The starting design is a 116-residue nanobody against a bacterial ferredoxin, a small iron-sulfur electron carrier.

Target sequence: MPSITFVHPDGRAQRIDGGDGESAMQAATRHDVNGILAECGGNAMCATCHVYVDEDWLARLPAMGDDEDALLDGAAAERRANSRLSCQIKLAADLDGLVLNLPDRQL

Starting nanobody: QLQLVESGGGLVQAGGSLRLSCTASGSTMWMGWFRQGPGKEREFVAYILVLIGETYYADSVKGRFTISRDNAKNTLYLQMNSLKSEDTAVYYCAATEMTEEIRLVWGKGTRVTVSS

Computed backbone of the complex, before any changes:
């Protein structure tokens, strides 16, 4: 089971276990990780699931699609080179230990 | 299958107002506006989360633009007040499809020209 560490804006690390094929957003919601809102119930809209991917992990993720790119321009927190939408990060064994930094706001 | 039709663009003097409309052919959870000015990259303008009504605006339009939605008509609005020349652009409506993966559907755009 791949593990994910969410690093909160205050520096607190929160490690959770995800399932294969589950998105990082779905795993965070299931474990009540504050800072991932998923206001659309995890079904679609993901502008409220913005994360900063730790630099050691960034190159392991698939390339960002055009639609994710467009939605990130609307993220409430500043968009950076390592910004992704966590609903687009599908967990698998090769991402075991993934580190995601939470922005200071989603709205 | 989801289709978006924008309307309401036109020529307006600086300081004026316009209201853009975008009608969706089906259900969606996220609707928003983007714009592309002459020689510029596409820029986010505003969005609304359909289910809960939360809105968000780009800093460049806060206080001047208001996004809203008529759920019964499946229609998104952008009320643009205090228009400036830098607001000149083709405005595109966008909406998410009801799928597990992010997929945006885009309208063909409606042109807004702000003259001084």
């Amino acid at each position: 089971m791949p593990s994910i560490t969410f690093v909160h804006p205050d520096g607190r690390a929160q490690r959770i276990d995800g399932g294969d094929g589950e998105s990082a957003m779905q795993a965070a919601t299931r474990h009540d990780v504050n800072g991932i809102l998923a206001e659309c119930g995890g079904n679609a809209m993901c502008a409220t699931c913005h994360v900063y991917v730790d630099e050691d992990w960034l190159a392991r993720l698939p390339a960002m699609g055009d639609d994710e790119d467009a939605l990130l321009d609307g993220a409430a927190a500043e968009r950076r080179a390592n910004s992704r939408l966590s609903c687009q990060i599908k967990l698998a064994a090769d991402l075991d230990g993934l580190v995601l930094n939470l922005p200071d706001r989603q709205l | 299958q989801l289709q978006l039709v924008e309307s309401g663009g036109g020529l307006v003097q600086a300081g004026g107002s316009l209201r853009l409309s975008c009608t969706a052919s089906g259900s969606t959870m996220w609707m928003g506006w983007f714009r592309q000015g002459p020689g510029k990259e596409r820029e986010f303008v505003a969005y609304i989360l359909v289910l809960i009504g939360e809105t968000y605006y780009a800093d460049s339009v806060k206080g001047r633009f208001t996004i809203s939605r008529d759920n019964a008509k499946n229609t998104l609005y952008l009320q643009m007040n205090s228009l400036k020349s830098e607001d000149t652009a083709v405005y595109y409506c966008a909406a998410t499809e009801m799928t597990e993966e992010i997929r945006l559907v885009w309208g063909k755009g409606t042109r807004v020209t702000v003259s001084s």

The structures and binding changes described here are computational predictions, not experimental observations. Numbering runs sequentially along each chain rather than by an antibody scheme.

The binder's CDR3 sets I102 and L104 against the helix carrying target D67 and L71, with I102 also reaching target C46, L85, C87 and Q88. Framework residues F34, R42 and W106 gather around target A70, while F44 and Y56 cover target D73 through A76. In CDR1, M29 meets target C40 and W30 spans target M45 and L71. From CDR2, I52 rests on target E39.

## Variant 1: E101T

With E101T applied, predicted binding is essentially maintained. This CDR3 position only grazes target Q88 as either glutamate or threonine, so its charge seems to matter little. The design keeps E101.

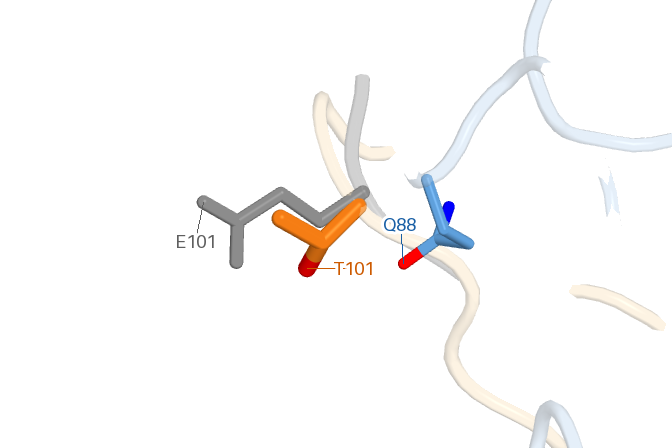
E101T near target Q88, with the old side chain gray, the new one orange and the target blue. These views use one predicted model apiece and draw its polar contacts as dashes; only those that persist from model to model count as bonds in the text.

## Variant 2: L104T

L104T is flagged for a large loss of predicted affinity. The leucine lies against target D67 and L71 and makes a backbone hydrogen bond to that aspartate. With threonine, the binder cannot be placed reliably. The shorter, more polar side chain probably covers the helix poorly, and L104 stays.

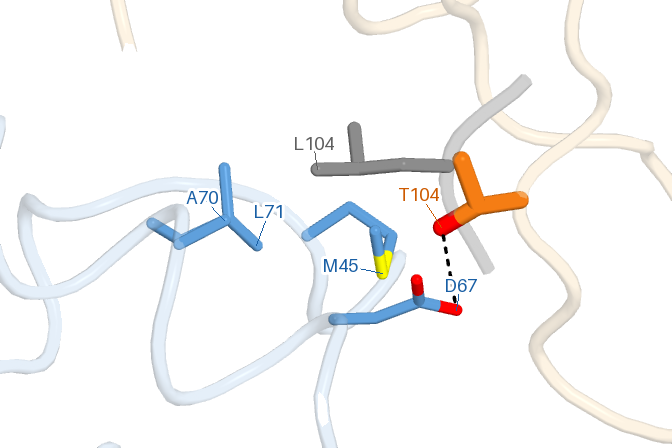
L104T with target M45, D67, A70 and L71.

## Variant 3: T96I

Under T96I, computed affinity goes down. T96, near the start of CDR3, only brushes target A44, and the mutant has no dependable pose. So light a contact does not explain the loss. The starting design remains the best so far.

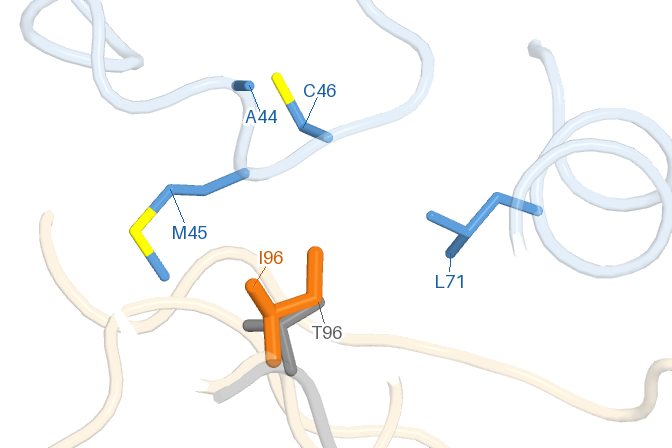
T96I with target A44, M45, C46 and L71.

## Variant 4: L49E

Given L49E, the variant is expected to bind less well than the starting design. This CDR2 leucine sits at the edge of target M45 and T48, whereas the glutamate version finds no convincing placement. A carboxylate may be costly to bury beside that loop, and the leucine is kept.

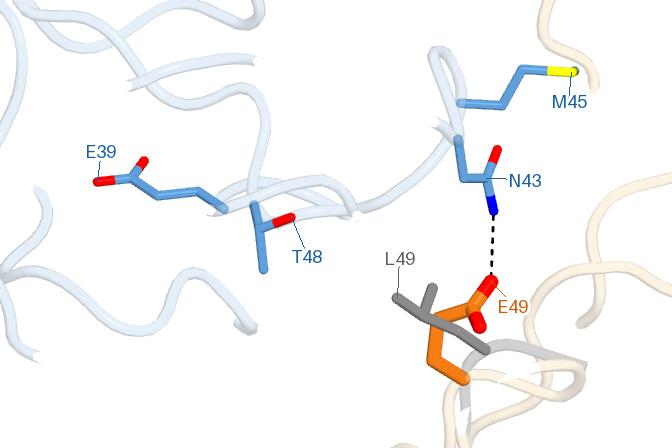
L49E with target E39, N43, M45 and T48.

## Variant 5: R103H

With R103H in place, modelled binding is enhanced. Arginine and histidine both make only glancing contact with target D67, and the gains appear earlier in CDR3. Binder T99 now meets target M45 and forms a backbone-to-backbone hydrogen bond with target C46, while binder E100 reaches target M25. Histidine may therefore act through the shape of the loop. This becomes the best design so far.

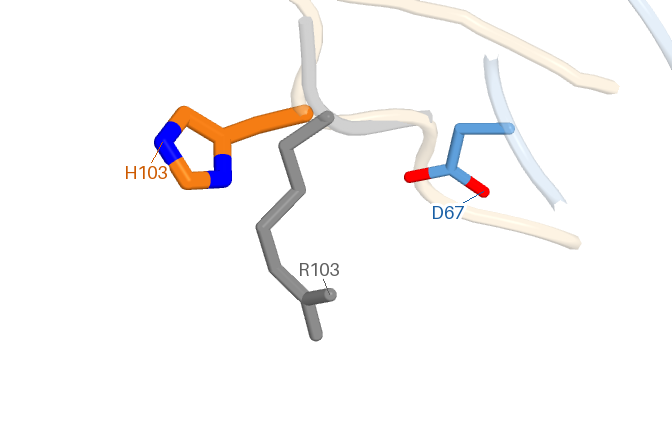
R103H beside target D67.

## Variant 6: Y56T

Y56T registers as roughly neutral for predicted affinity. The tyrosine, just past CDR2, rests on target A76, while threonine only skims target G74. Binder I52 and E54 pick up target E39 and L107 respectively, but T99 loses its hold on target M45 and C46. These changes plausibly cancel, and the mutation is not carried forward.

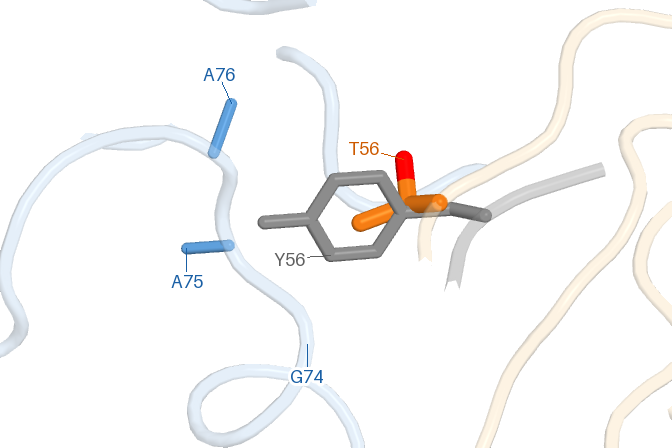
Y56T with target G74, A75 and A76.

## Variant 7: H103A

Under H103A, predicted affinity falls. Alanine grazes target D67 just as histidine does, and binder E100 even gains a hydrogen bond to target Q26, so the contacts do not account for the drop. Histidine outperforms both a longer and a shorter residue, which would fit an effect on loop conformation, and it stays.

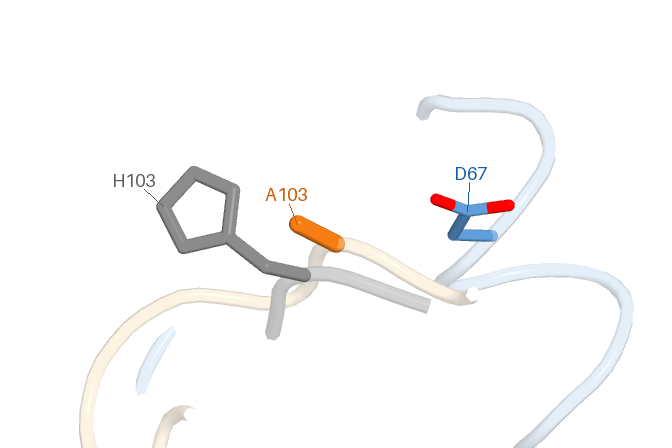
H103A beside target D67.

## Variant 8: E54K

Given E54K, binding is expected to fall short of the best design so far. The CDR2 glutamate has no persistent contact, and lysine only just reaches target L107. Elsewhere, binder W30 loses target A47, E100 loses target M25, and T99 gives up its hydrogen bond to target C46. The charge reversal may disturb how the binder sits, and E54 is retained.

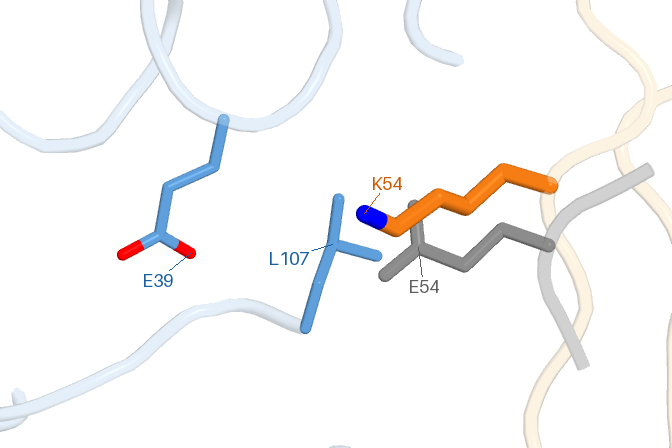
E54K with target E39 and L107.

## Variant 9: W30Y

With W30Y applied, binding is predicted to weaken. Tyrosine keeps this CDR1 position against target M45 and L71 but no longer reaches target A47. In CDR3, T99 also comes away from target M45 and C46, and E100 from target M25. The broader indole probably fills the space between the target's loop and helix better, so tryptophan stays.

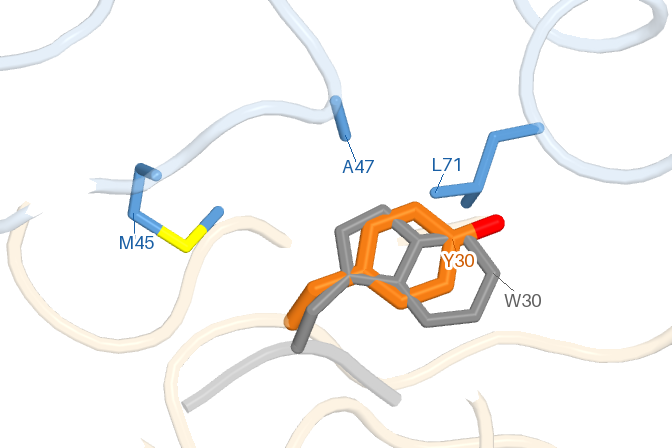
W30Y with target M45, A47 and L71.

## Variant 10: I102N

For I102N, the prediction is a large loss of affinity. The isoleucine nestles among target C46, D67, E68, L71, L85 and Q88, and with asparagine no reliable pose emerges. Asparagine is similar in size, which suggests that its polar amide is a poor partner for the target's leucines. It is set aside.

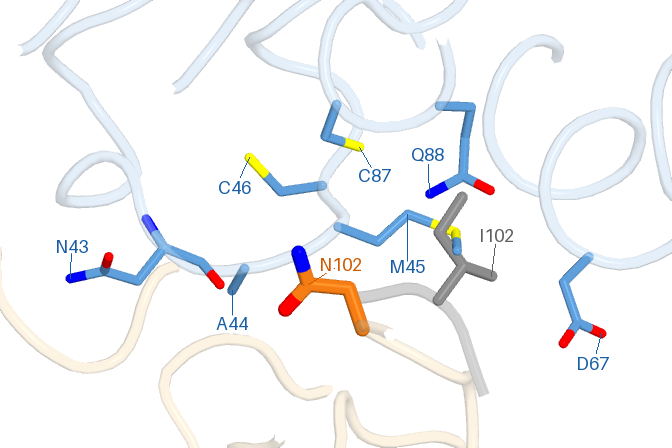
I102N with target residues including C46, D67, C87 and Q88.

## Variant 11: I102K

Under I102K, computed affinity drops sharply. Lysine might seem a match for target D67 and E68, which border the isoleucine, yet the complex has no well-defined arrangement. The likely reading is that covering target L71 and its surroundings with hydrocarbon matters more than pairing charges. Lysine is not kept.

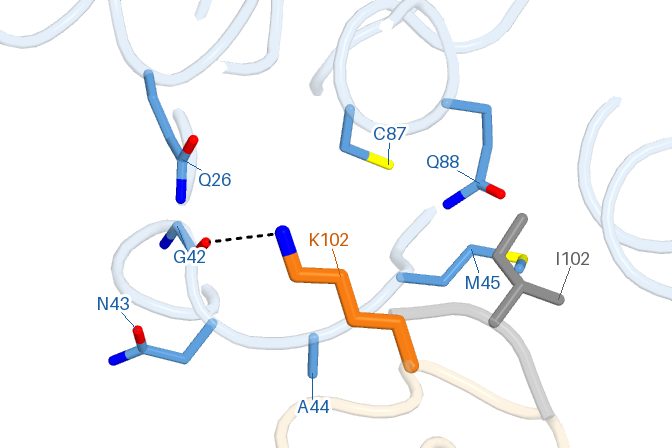
I102K with target residues including Q26, A44, M45 and Q88.

## Variant 12: I102L

Given I102L, the variant is expected to bind about as well as the best design so far. Leucine holds target D67, E68, L71 and Q88 but lets go of target C46 and L85. The pose shifts, bringing binder M29 onto target C40, and W30 and L49 onto target C46. In exchange, W30 loses target A47 and T99 loses target M45 and C46. The trade looks even, and the mutation is not adopted here.

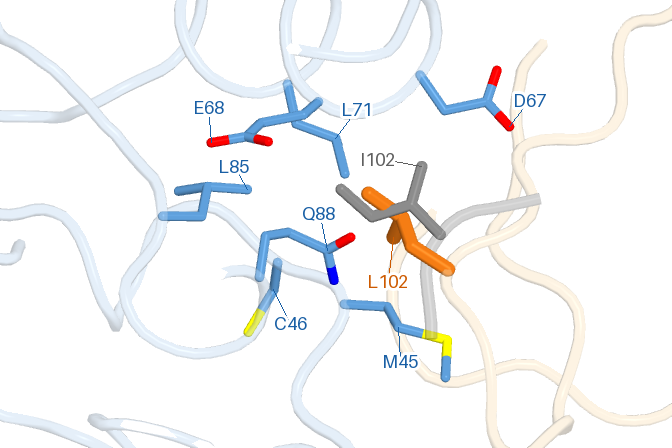
I102L with target residues including C46, D67, E68, L71, L85 and Q88.

## Variant 13: Y56V

With Y56V applied, predicted binding improves. Valine preserves the contact with target A76 and adds the target's C-terminal L107. The binder resettles, with M29 gaining target C40, I52 gaining target E39, and W30 exchanging target A47 for C46, while T99 releases target M45 and C46.

Threonine has nearly the same shape yet brings no gain, so a methyl in place of its hydroxyl seems to suit this nonpolar patch. R103H + Y56V is now the best design so far.

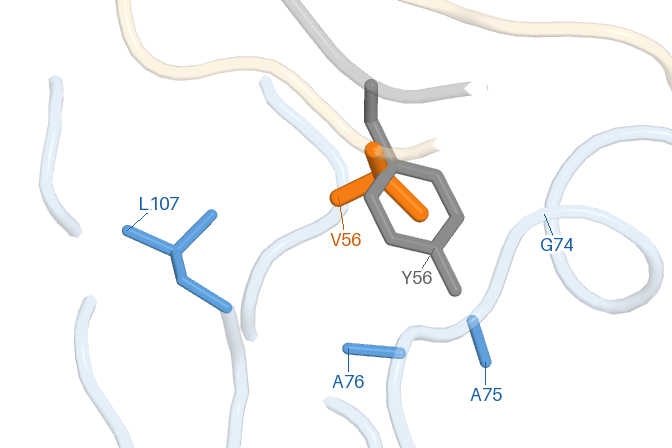
Y56V with target G74, A75, A76 and L107.

## Variant 14: E97P

E97P is flagged for a loss of computed affinity. The CDR3 glutamate lightly touches target M45, and proline makes no lasting contact. Its neighbour T96 loses target L71, and farther off M29 loses target C40 and V56 loses target A76. Proline's constrained backbone may distort the loop enough to unseat the binder, so E97 stays.

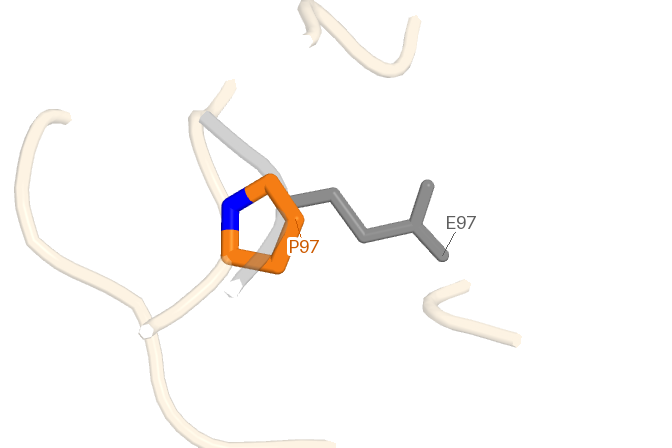
E97P, with no target residue close enough to be drawn.

## Variant 15: T96I

Under T96I, now on the R103H + Y56V background, modelled affinity declines. In this pose the threonine lies against target M45 and L71 and hydrogen-bonds to the methionine's backbone. Isoleucine retains only target L71. Having no hydroxyl, it cannot make a side-chain hydrogen bond, and its extra bulk may also fit poorly. Threonine is kept.

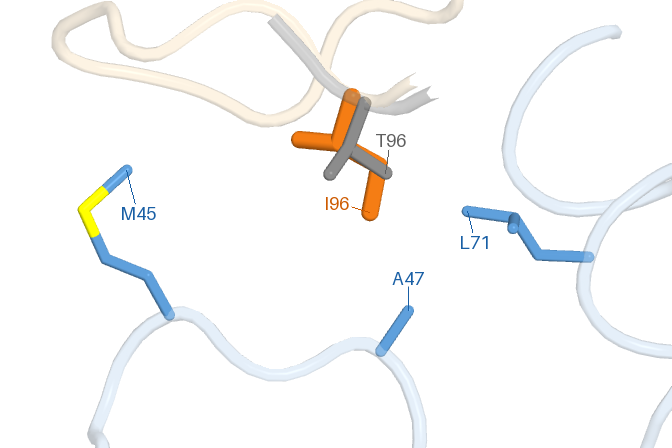
T96I with target M45, A47 and L71.

## Variant 16: I102L

Given I102L on top of R103H + Y56V, the variant is expected to surpass the best design so far in binding. Here isoleucine engages only target L71 and Q88, whereas leucine also reaches target A44, D67 and E68. Binder L49 gains target L107, though T96 loses target L71.

The same mutation is neutral alongside Y56, so the pose that comes with V56 probably suits leucine's branching better. R103H + Y56V + I102L is carried forward.

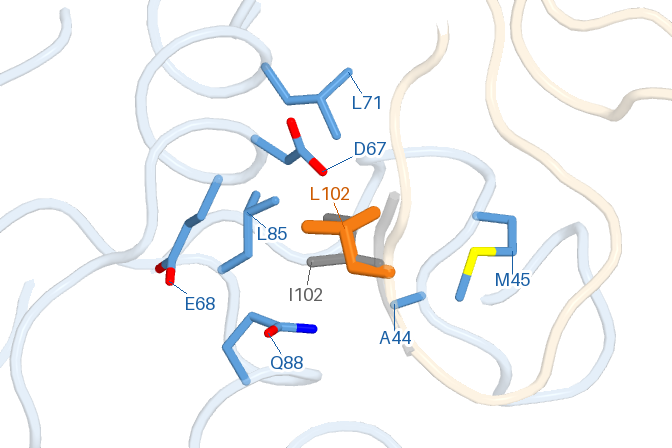
I102L with target residues including A44, D67, E68, L71 and Q88.

## Variant 17: T96A

With T96A in place, computed binding is reduced. Alanine still touches target M45 but loses the hydrogen bond to its backbone. Binder L49 moves off target C46, T48 and L107 onto target E39, and binder Y47 meets target A47. Both larger and smaller nonpolar replacements do worse, which points to the hydroxyl as the useful feature. T96 stays.

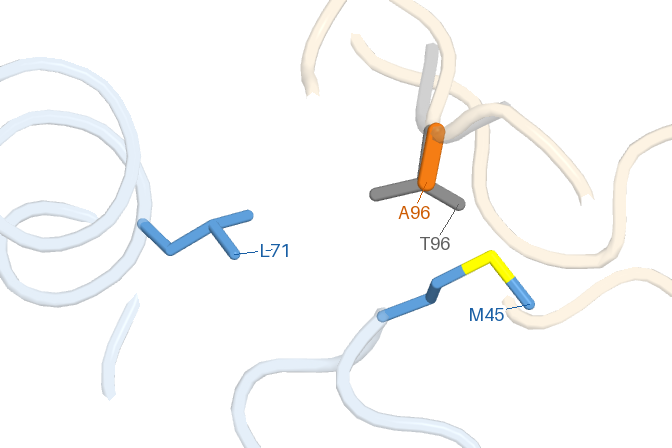
T96A with target M45 and L71.

## Variant 18: W30Y

For W30Y on the R103H + Y56V + I102L background, the prediction is a large affinity loss. Tyrosine contacts target C46 and L71, as tryptophan does, but binder L49 loses target T48 and L107, and V56 loses target A76. A new contact between binder Y47 and target A47 does not compensate. In both backgrounds the smaller ring costs contacts elsewhere, suggesting that tryptophan helps seat the whole binder.

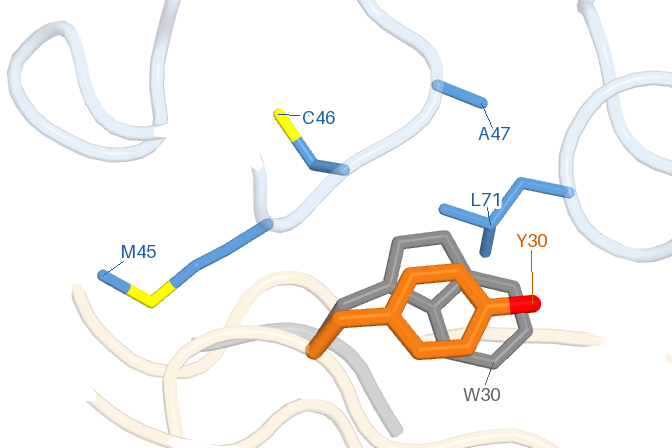
W30Y with target M45, C46, A47 and L71.

## The final design

The best design overall is R103H + Y56V + I102L. It has a confidently modelled interface and is predicted to bind far better than the start.

Final sequence: QLQLVESGGGLVQAGGSLRLSCTASGSTMWMGWFRQGPGKEREFVAYILVLIGETVYADSVKGRFTISRDNAKNTLYLQMNSLKSEDTAVYYCAATEMTEELHLVWGKGTRVTVSS

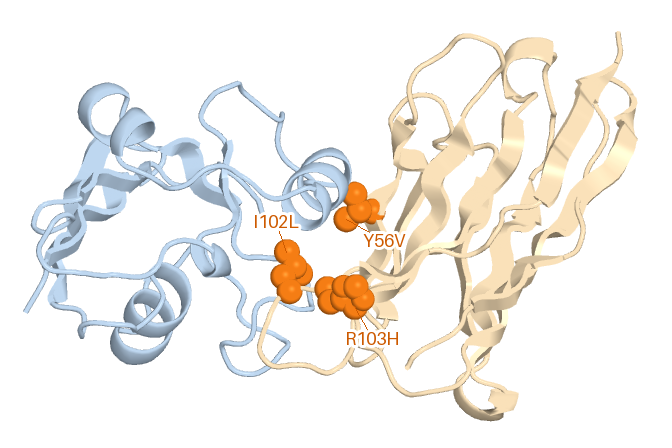
The whole final complex, with the target pale blue, the binder pale orange and the side chains that differ from the start as orange spheres.

Against this ferredoxin, the predictions favor nonpolar coverage of target L71 and the adjoining loop around target M45 and C46. That means tryptophan at binder position 30, leucine at 104 and an aliphatic residue at 102, preferably leucine once V56 is present. Valine at 56 and leucine at 49 extend the coverage to target L107, while framework F34, F44 and W106, untested here, line the target helix from A70 to G74.

The favored polar features are the T96 hydrogen bond to the backbone of target M45 and the L104 backbone hydrogen bond to target D67. Histidine is preferred at 103, apparently for indirect reasons, and position 101 accepts glutamate or threonine.

The predictions disfavor polar or charged replacements at binder positions 49, 102 and 104, a smaller ring at 30, loss of the hydroxyl at 96, proline at 97 and lysine at 54. They also suggest retrying a neutral, conservative mutation once the pose has shifted.